Substitutions in an antibody Fv modelled against a CSD domain-containing protein

The target, a CSD domain-containing protein from unclassified Candidatus Omnitrophota (possibly one domain of it), has this sequence: MQVGTISKIFHDGEYGKITTRNGQEAHFHKGCLWNTEFEELKEGQGVEFEIQPSYKGHLAFQIRLYIEEIGI

The starting Fv has heavy (HC) and light (LC) chains, each numbered sequentially: VH: QVQLQESGPGLVKPSETLSLTCSVSGASINDHHWIWIRQPAGKGLEWIGRFYGEEIKQYNPSLRSRVTMSVDTSKNQFSLKLTSVTAADTAVYYCARVVYDKAVKGAYLYWGQGTLVTVSS VL: DIQMTQSPATLSASVGDRVSITCRASQSVRSYLAWYQQKPGKAPKLLIYKASTLASGVPSRFSGSGSGSEFTLTISSLQPDDFAIYYCQQLYDPSLTFGQGTKVEIK

Folding the sequences together gives this model.
């Protein structure tokens, strides 16, 4: 399981991109989301997810909203 | 108004393949996560597999080597195959939809009625 | 997988009793927990989701509490219709695991 940030949302196609903490890019579609809906997403949001290879790169799946709860 | 109906043979011989279909009305199969669950008589509930579309599939590791799930979008149906069955596979089989309630930010399962499959010679 | 452990396995009670069933997760599931009731020959019926939200049409004698890794289903005054098997289920992880079930039976 990894942590990253939603870097781009493509509303018309219901897909987007995540930048990992390592600087890598992964793509996702609404089916890759868990316990959140595509319409709830905003660019810059923290997320946790798994990565798998796909034909065109890296797919992020099991994507959940991540909120750092250590001290504010 | 979403309805789920399991269908299948009821009786399967040992070593053969169990095949089940879930017929869906009132929702598109491509818009939801779907799950197969089973329950042997007098025992607990065991998830078998979950999918979204053609690309997102997850199987219970204890069954993964024997399980295949597939989708028929034209009929709005999805299917389960379990190979090399034994008496231990005798159970009620359920299909279900994963429901997400965004107002509460909570999830639950919406269940079909279940269908009994008996593995016996 | 997140293991879900219910206790007790069997609960003997009388009509009118207050009963509680505990569900413990092997790791935090936050509040993504549902409770189901199952009667013989029937599919499970939703009672509670998001740990404490009562499902539509479910009597107010049912309530849920807890978060993280420990959850409780409470029936404030047991009715004849409540003798059944109860299951918890976590929905935090997509490997949707269930508790083993708790049978509530007539004392």
């Amino acid at each position: 399981m990894q942590v990253g940030t939603i870097s781009k949302i493509f509303h018309d196609g219901e897909y987007g991109k995540i930048t990992t903490r390592n600087g890598q890019e992964a793509h996702f579609h609404k089916g890759c989301l868990w316990n959140t809906e595509f319409e709830e997403l905003k660019e810059g949001q923290g997320v946790e997810f798994e990565i798998q290879p796909s034909y065109k790169g890296h797919l992020a799946f099991q994507i959940r909203l991540y909120i750092e709860e250590i001290g504010i | 108004q979403v309805q789920l109906q399991e269908s299948g043979p009821g009786l399967v011989k040992p070593s053969e393949t169990l095949s089940l279909t879930c017929s869906v009305s009132g929702a598109s199969i491509n818009d939801h996560h779907w799950i197969w669950i089973r329950q042997p008589a007098g025992k607990g509930l065991e998830w078998i597999g979950r999918f979204y579309g053609e690309e997102i599939k997850q199987y219970n590791p204890s069954l993964r080597s024997r399980v295949t799930m597939s989708v028929d979008t034209s009929k709005n149906q999805f299917s389960l195959k379990l190979t090399s069955v034994t008496a231990a596979d005798t159970a009620v089989y359920y299909c279900a939809r994963v429901v997400y309630d965004k107002a509460v930010k909570g999830a639950y399962l919406y269940w079909g009625q279940g269908t009994l499959v008996t593995v016996s010679s | 997988d997140i293991q879900m452990t219910q206790s007790p396995a069997t609960l003997s009670a009388s009509v009118g009793d207050r009963v509680s069933i505990t569900c413990r997760a092997s790791q935090s599931v936050r509040s993504y927990l549902a409770w189901y009731q199952q009667k013989p020959g029937k599919a499970p019926k939703l009672l509670i989701y998001k740990a404490s939200t009562l499902a539509s049409g479910v009597p107010s004698r049912f309530s849920g509490s807890g978060s993280g890794s420990e959850f409780t289903l409470t029936i404030s005054s047991l009715q004849p219709d409540d003798f059944a098997i109860y299951y918890c289920q976590q929905l935090y992880d997509p490997s949707l695991t269930f508790g083993q079930g708790t049978k509530v039976e007539i004392k």

Every structure and binding outcome described here is a computational prediction, not a measurement.

1. The first round makes LC D93→N, which leaves predicted stability essentially unchanged. Either side chain, set in CDR-L3, only grazes target W34, Q62 and R64, so the negative charge seems to contribute little here. Elsewhere, HC Q58 gains a hydrogen bond to target Q62, while HC K102 loses its salt bridge with target E37. The starting design is kept.

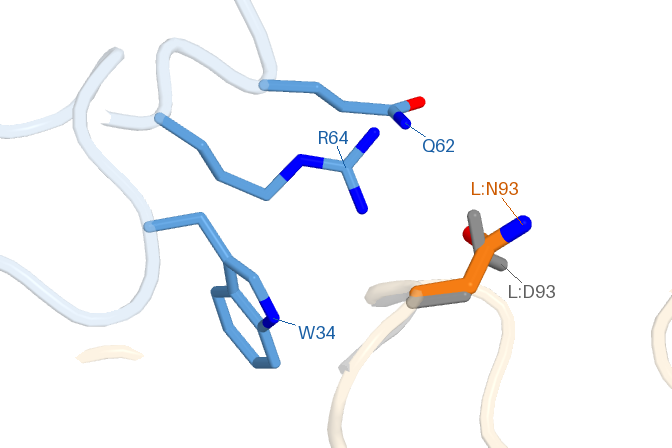
LC D93→N beside target W34, Q62 and R64, with the old side chain in gray, the new one in orange and target residues in blue. Only one of the repeated predictions is pictured each time, with dashes for its possible hydrogen bonds; the text follows the consensus of the predictions, so the two can differ.

2. HC Y52→D + LC L96→Y gives a far poorer predicted binder. In the starting design, HC Y52 of CDR-H2 lies against target K30 and G31 in a short helix, and LC L96 rests on target W34. The variant cannot be placed reliably on the target, so its contacts are unknown. Trading a ring for a small charged group, or crowding W34 with a new ring, could each be responsible. Neither substitution is retained.

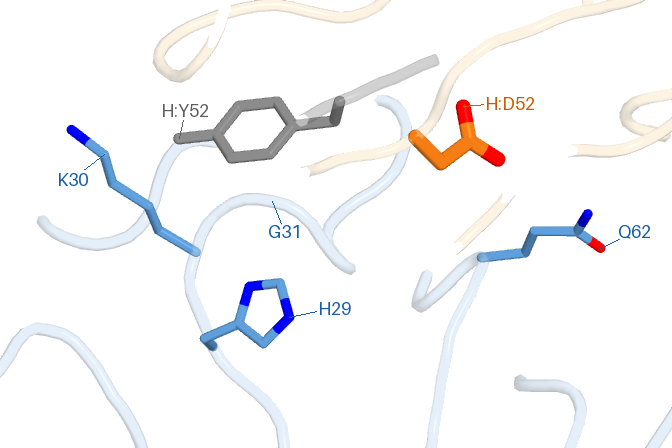
HC Y52→D with target H29, K30, G31 and Q62.

3. LC L91→E is predicted to destabilize the complex and is discarded. This CDR-L3 residue hydrogen-bonds to target W34 and N35 through its backbone, as does the glutamate. HC Y100 gains contact with target E40, and HC K102 stops lying against target E37. These shifts do not clearly explain the result, although a charge beside the interface may be costly to shield from water.

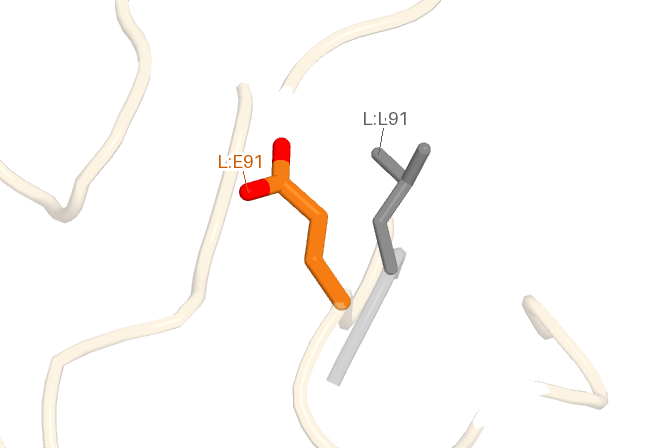
LC L91→E, with no target residue near enough to be drawn.

4. With LC L96→T, the design is about as good a predicted binder as before. The smaller threonine gives up the leucine's contact with target W34, and the salt bridge from HC K102 to target E37 also disappears. Both interactions therefore look dispensable. The starting design remains the best design so far.

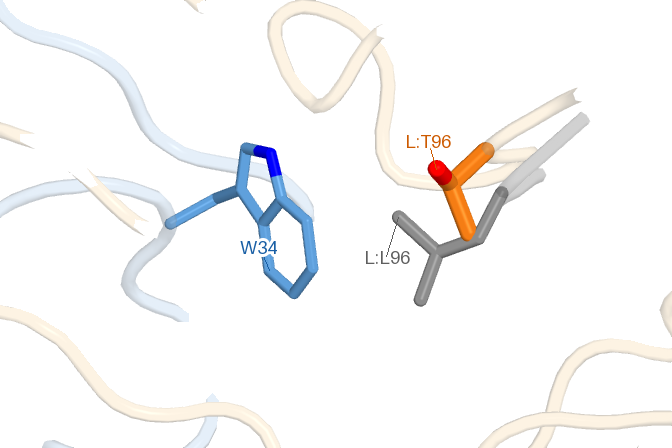
LC L96→T next to target W34.

5. HC R50→Y + LC D93→V is predicted to stabilize the complex and becomes the best design so far. In CDR-H2, the arginine lay against target W34, whereas the tyrosine hydrogen-bonds to target Q62. The LC valine settles against target R64, which the aspartate only skimmed. HC E55 adds a backbone hydrogen bond to target Q52, and HC Q58 meets the ring of target F61.

Lost in exchange are the salt bridge from HC D31 to target K30, the backbone bond from LC Y92 to target R64, and the contact of LC L96 with target W34. This round alone cannot divide the credit between the substitutions.

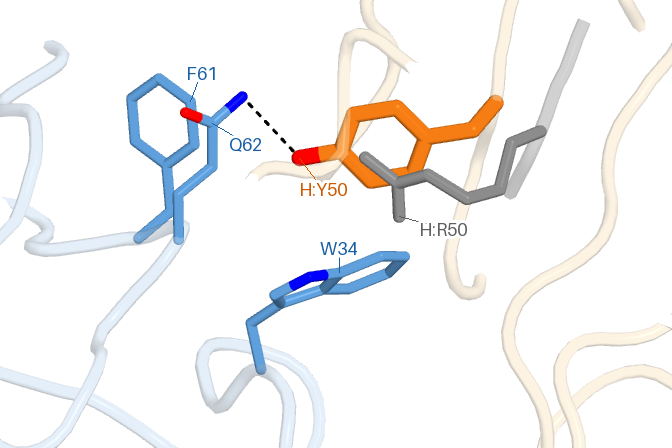
HC R50→Y among target W34, F61 and Q62.

6. A poorer predicted binder results from HC Y100→N + LC P94→S, and the pair is dropped. The CDR-H3 tyrosine spreads across target N35, T36, E37 and E40 and hydrogen-bonds to E40, while the short asparagine scarcely reaches N35 and E37. The LC serine keeps the proline's contacts with target W34 and Q62 and adds a hydrogen bond to Q62. However, HC Y50 loses its own bond to Q62, and HC V98 leaves W34. Losing the broad ring is a plausible cause, though losing the proline's rigidity may also matter.

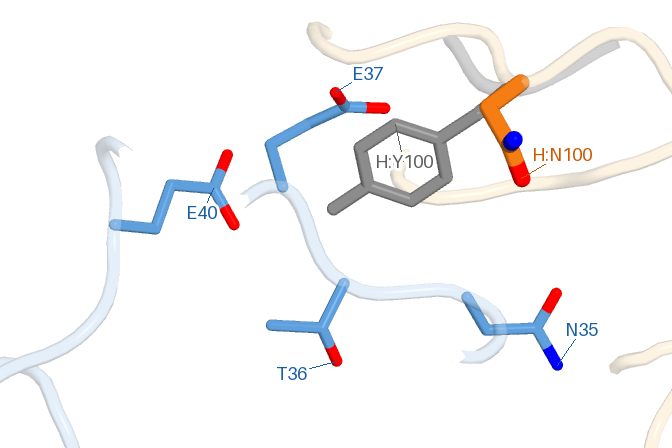
HC Y100→N facing target N35, T36, E37 and E40.

7. HC A107→G has no appreciable effect on predicted stability. Alanine and glycine alike sit at the fringe of target N35, so this CDR-H3 methyl group appears to add little. The alanine stays.

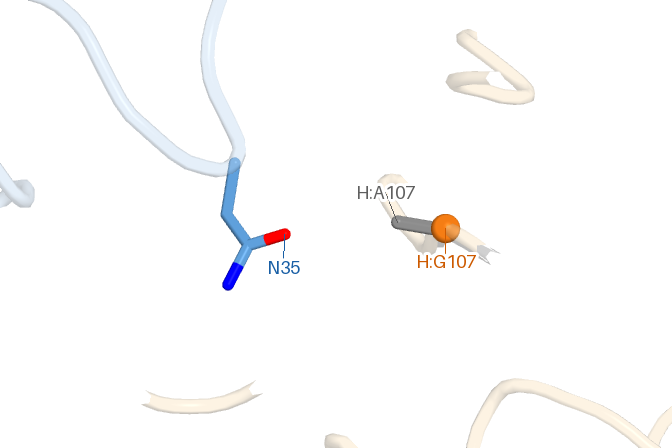
HC A107→G near target N35.

8. Restoring the original residue with LC V93→D neither stabilizes nor destabilizes the predicted complex. The valine's contact with target R64 becomes a salt bridge, and LC Y92 recovers its backbone bond to R64. Since this variant differs from the start only by HC R50→Y, that substitution probably accounts for the gain in round 5. The best design so far keeps its valine.

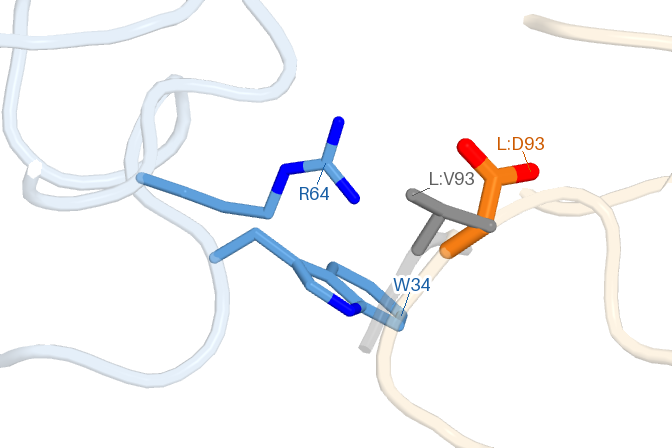
LC V93→D with target W34 and R64.

9. HC Y50→W + HC I56→V is predicted to destabilize the complex severely and is not carried forward. Tryptophan touches target Q62 but no longer hydrogen-bonds to it. The isoleucine covered target H29, G31 and C32, whereas valine reaches only C32.

HC E55 loses its backbone bond to target Q52, HC Q58 trades target F61 for a hydrogen bond to Q62, and LC R30 lets go of the backbone of target L65. LC L96 does regain target W34. The pattern suggests a disturbed fit of CDR-H2, to which either substitution could contribute.

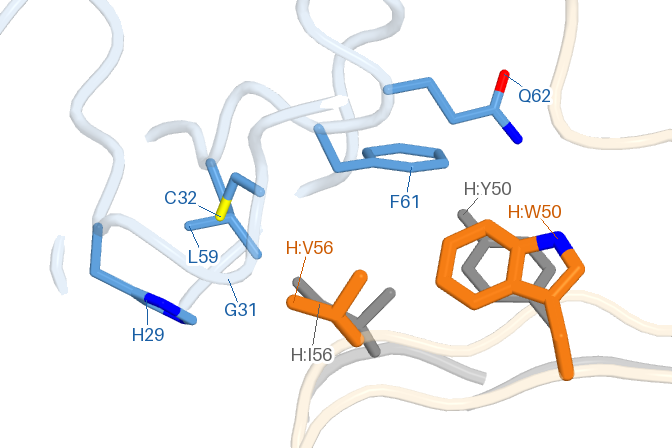
HC Y50→W + HC I56→V with target H29, G31, C32, L59, F61 and Q62.

10. HC Y52→F + HC Y100→R makes a poorer predicted binder, so both tyrosines stay. Phenylalanine preserves the contacts with target H29 and G31. Arginine, although opposite in charge to target E37 and E40, forms no salt bridge and merely brushes target L33, W34 and E37. LC Y92 gains a backbone bond to target N35, and LC R30 loses its bond to target L65. As in round 6, the result fits a need for the ring at HC 100, but again a second substitution accompanies its removal.

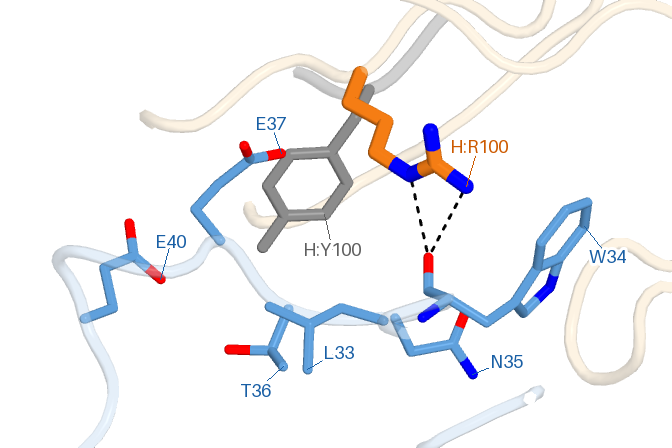
HC Y100→R beside target L33, W34, N35, T36, E37 and E40.

11. Predicted stability falls with LC L91→R, which is set aside. The arginine keeps the backbone bonds to target W34 and N35, and adds contact with W34 and a side-chain hydrogen bond to N35. HC Y52 also reaches target K30. Yet HC Y50 loses its bond to target Q62, and LC Y92 its backbone bond to W34. A long, charged residue may unsettle its neighbours by more than its own contacts repay.

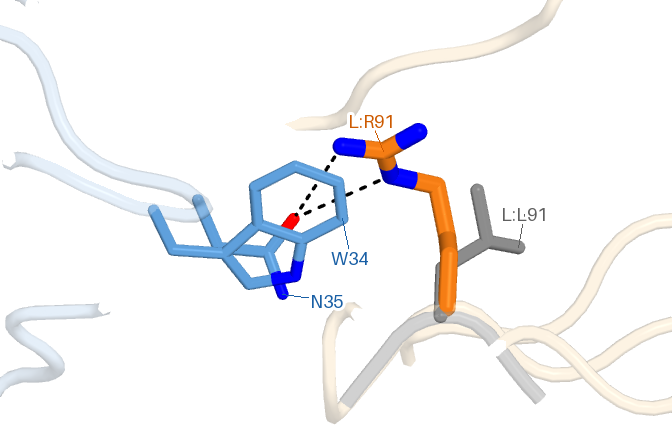
LC L91→R next to target W34 and N35.

12. HC A107→V + LC Y32→R is predicted to destabilize the complex, and neither is kept. Valine closes in on target N35. The CDR-L1 arginine lies against N35 as the tyrosine did, while also bonding to its backbone and forming a salt bridge with target E69. The only interaction lost is from LC R30 to the backbone of target L65. The contacts do not readily explain this outcome, though crowding around N35 is possible.

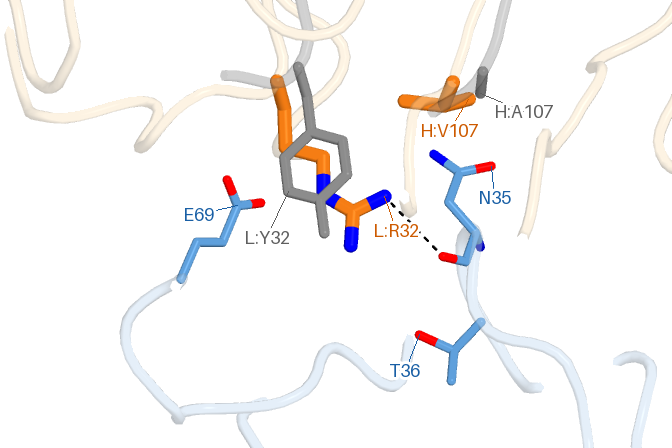
HC A107→V + LC Y32→R around target N35, T36 and E69.

13. LC S95→Q yields a better predicted binder and is carried forward. The CDR-L3 serine has no persistent contact with the target, while the longer glutamine just reaches target Q62. Amide side chains can pair through hydrogen bonds, but so light a contact explains the gain only tentatively.

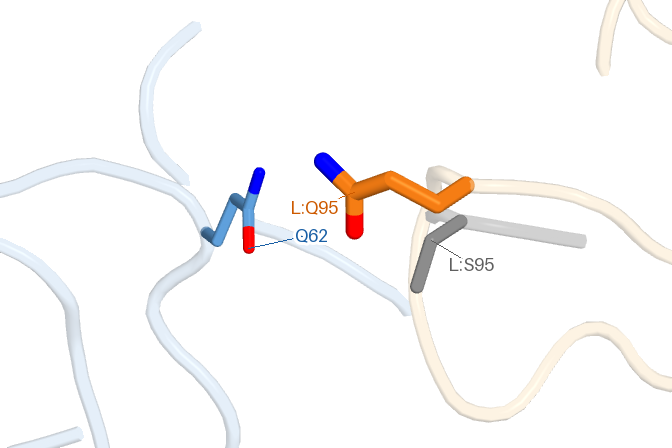
LC S95→Q near target Q62.

14. LC L91→N is predicted to stabilize the complex and joins the best design so far. The backbone bonds to target W34 and N35 persist, and HC H33 of CDR-H1 gains a hydrogen bond to the backbone of target L33. Given the results with glutamate and arginine, this position seems to suit a compact, uncharged side chain. Asparagine may help indirectly, by letting neighbouring loops sit closer to the target.

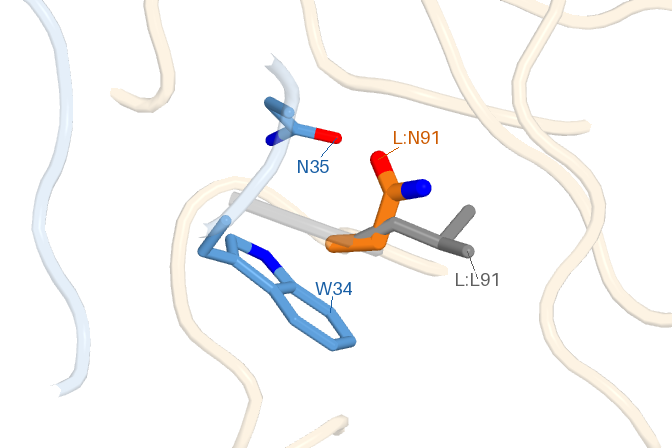
LC L91→N beside target W34 and N35.

15. HC I56→Y + HC K102→N produces a far poorer predicted binder and is abandoned. The tyrosine touches target G31 and F61 in place of the isoleucine's contact with C32. The asparagine rests on target E37, where the lysine only grazed E37 and E40. HC Y52 shifts from target H29 toward K30, and HC E55 loses its hydrogen bonds to target H29 and Q52. These losses cluster in CDR-H2, which points to the bulky ring without proving it responsible.

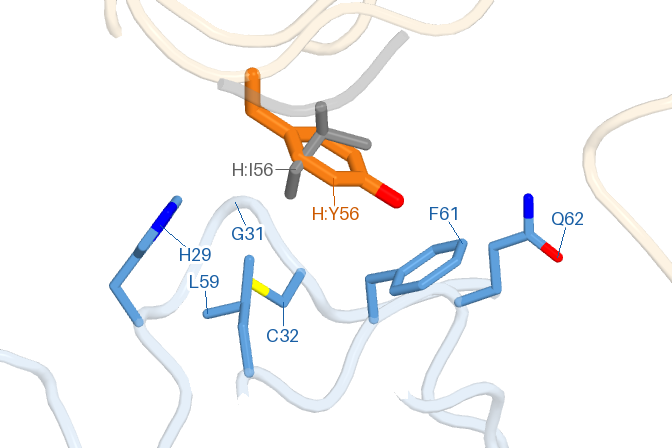
HC I56→Y with target H29, G31, C32, L59, F61 and Q62.

16. Shortening a CDR-H2 side chain by HC Q58→N is predicted to destabilize the complex, so glutamine stays. Asparagine hydrogen-bonds to target Q62 but gives up the contact with target F61, and HC H33 loses its bond to the backbone of target L33. The extra methylene of glutamine probably provides the reach needed to lie against the F61 ring.

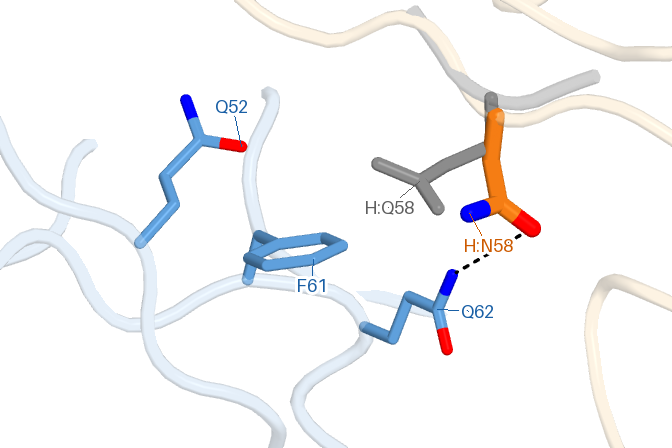
HC Q58→N among target Q52, F61 and Q62.

The best design overall is that of round 14, carrying HC R50→Y + LC L91→N + LC D93→V + LC S95→Q. It is a far better predicted binder than the start, with a confidently modelled interface, and has this sequence: VH: QVQLQESGPGLVKPSETLSLTCSVSGASINDHHWIWIRQPAGKGLEWIGYFYGEEIKQYNPSLRSRVTMSVDTSKNQFSLKLTSVTAADTAVYYCARVVYDKAVKGAYLYWGQGTLVTVSS VL: DIQMTQSPATLSASVGDRVSITCRASQSVRSYLAWYQQKPGKAPKLLIYKASTLASGVPSRFSGSGSGSEFTLTISSLQPDDFAIYYCQQNYVPQLTFGQGTKVEIK

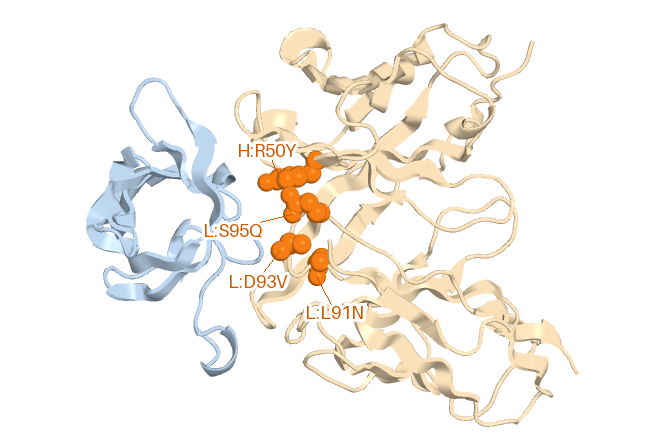
The whole final complex, with the target in pale blue, the binder in pale orange and side chains that differ from the start as orange spheres.

The predictions favor a binder that surrounds the target's W34–N35 loop. HC H33, HC V98 and LC P94 enclose W34, LC Y32 lies against N35, and the backbone of LC 91 bonds to both, with a small neutral amide as the preferred side chain. A tyrosine at HC 100 appears best suited to cover target N35 through E37 and bond to E40.

Along the target's H29–C32 stretch, the predictions favor an aromatic ring at HC 52 and isoleucine at HC 56, with HC E55 bonding to target H29 and Q52. Near target F61 and Q62, they favor glutamine at HC 58 and at LC 95, which bonds to Q62 in the final model. Tyrosine is preferred at HC 50, although it has no steady target contact in that model. At the edge, LC R30 and LC Y92 engage target E48, and LC 93 accepts valine or aspartate beside target R64.

The predictions disfavor either charge at LC 91 and a shorter side chain at HC 58. Less certainly, because the substitutions came in pairs, they argue against resizing HC 56 or removing the rings at HC 52, HC 100 and LC 32. An added hydrogen bond or salt bridge is no guarantee of better predicted binding, particularly when neighbouring contacts are lost.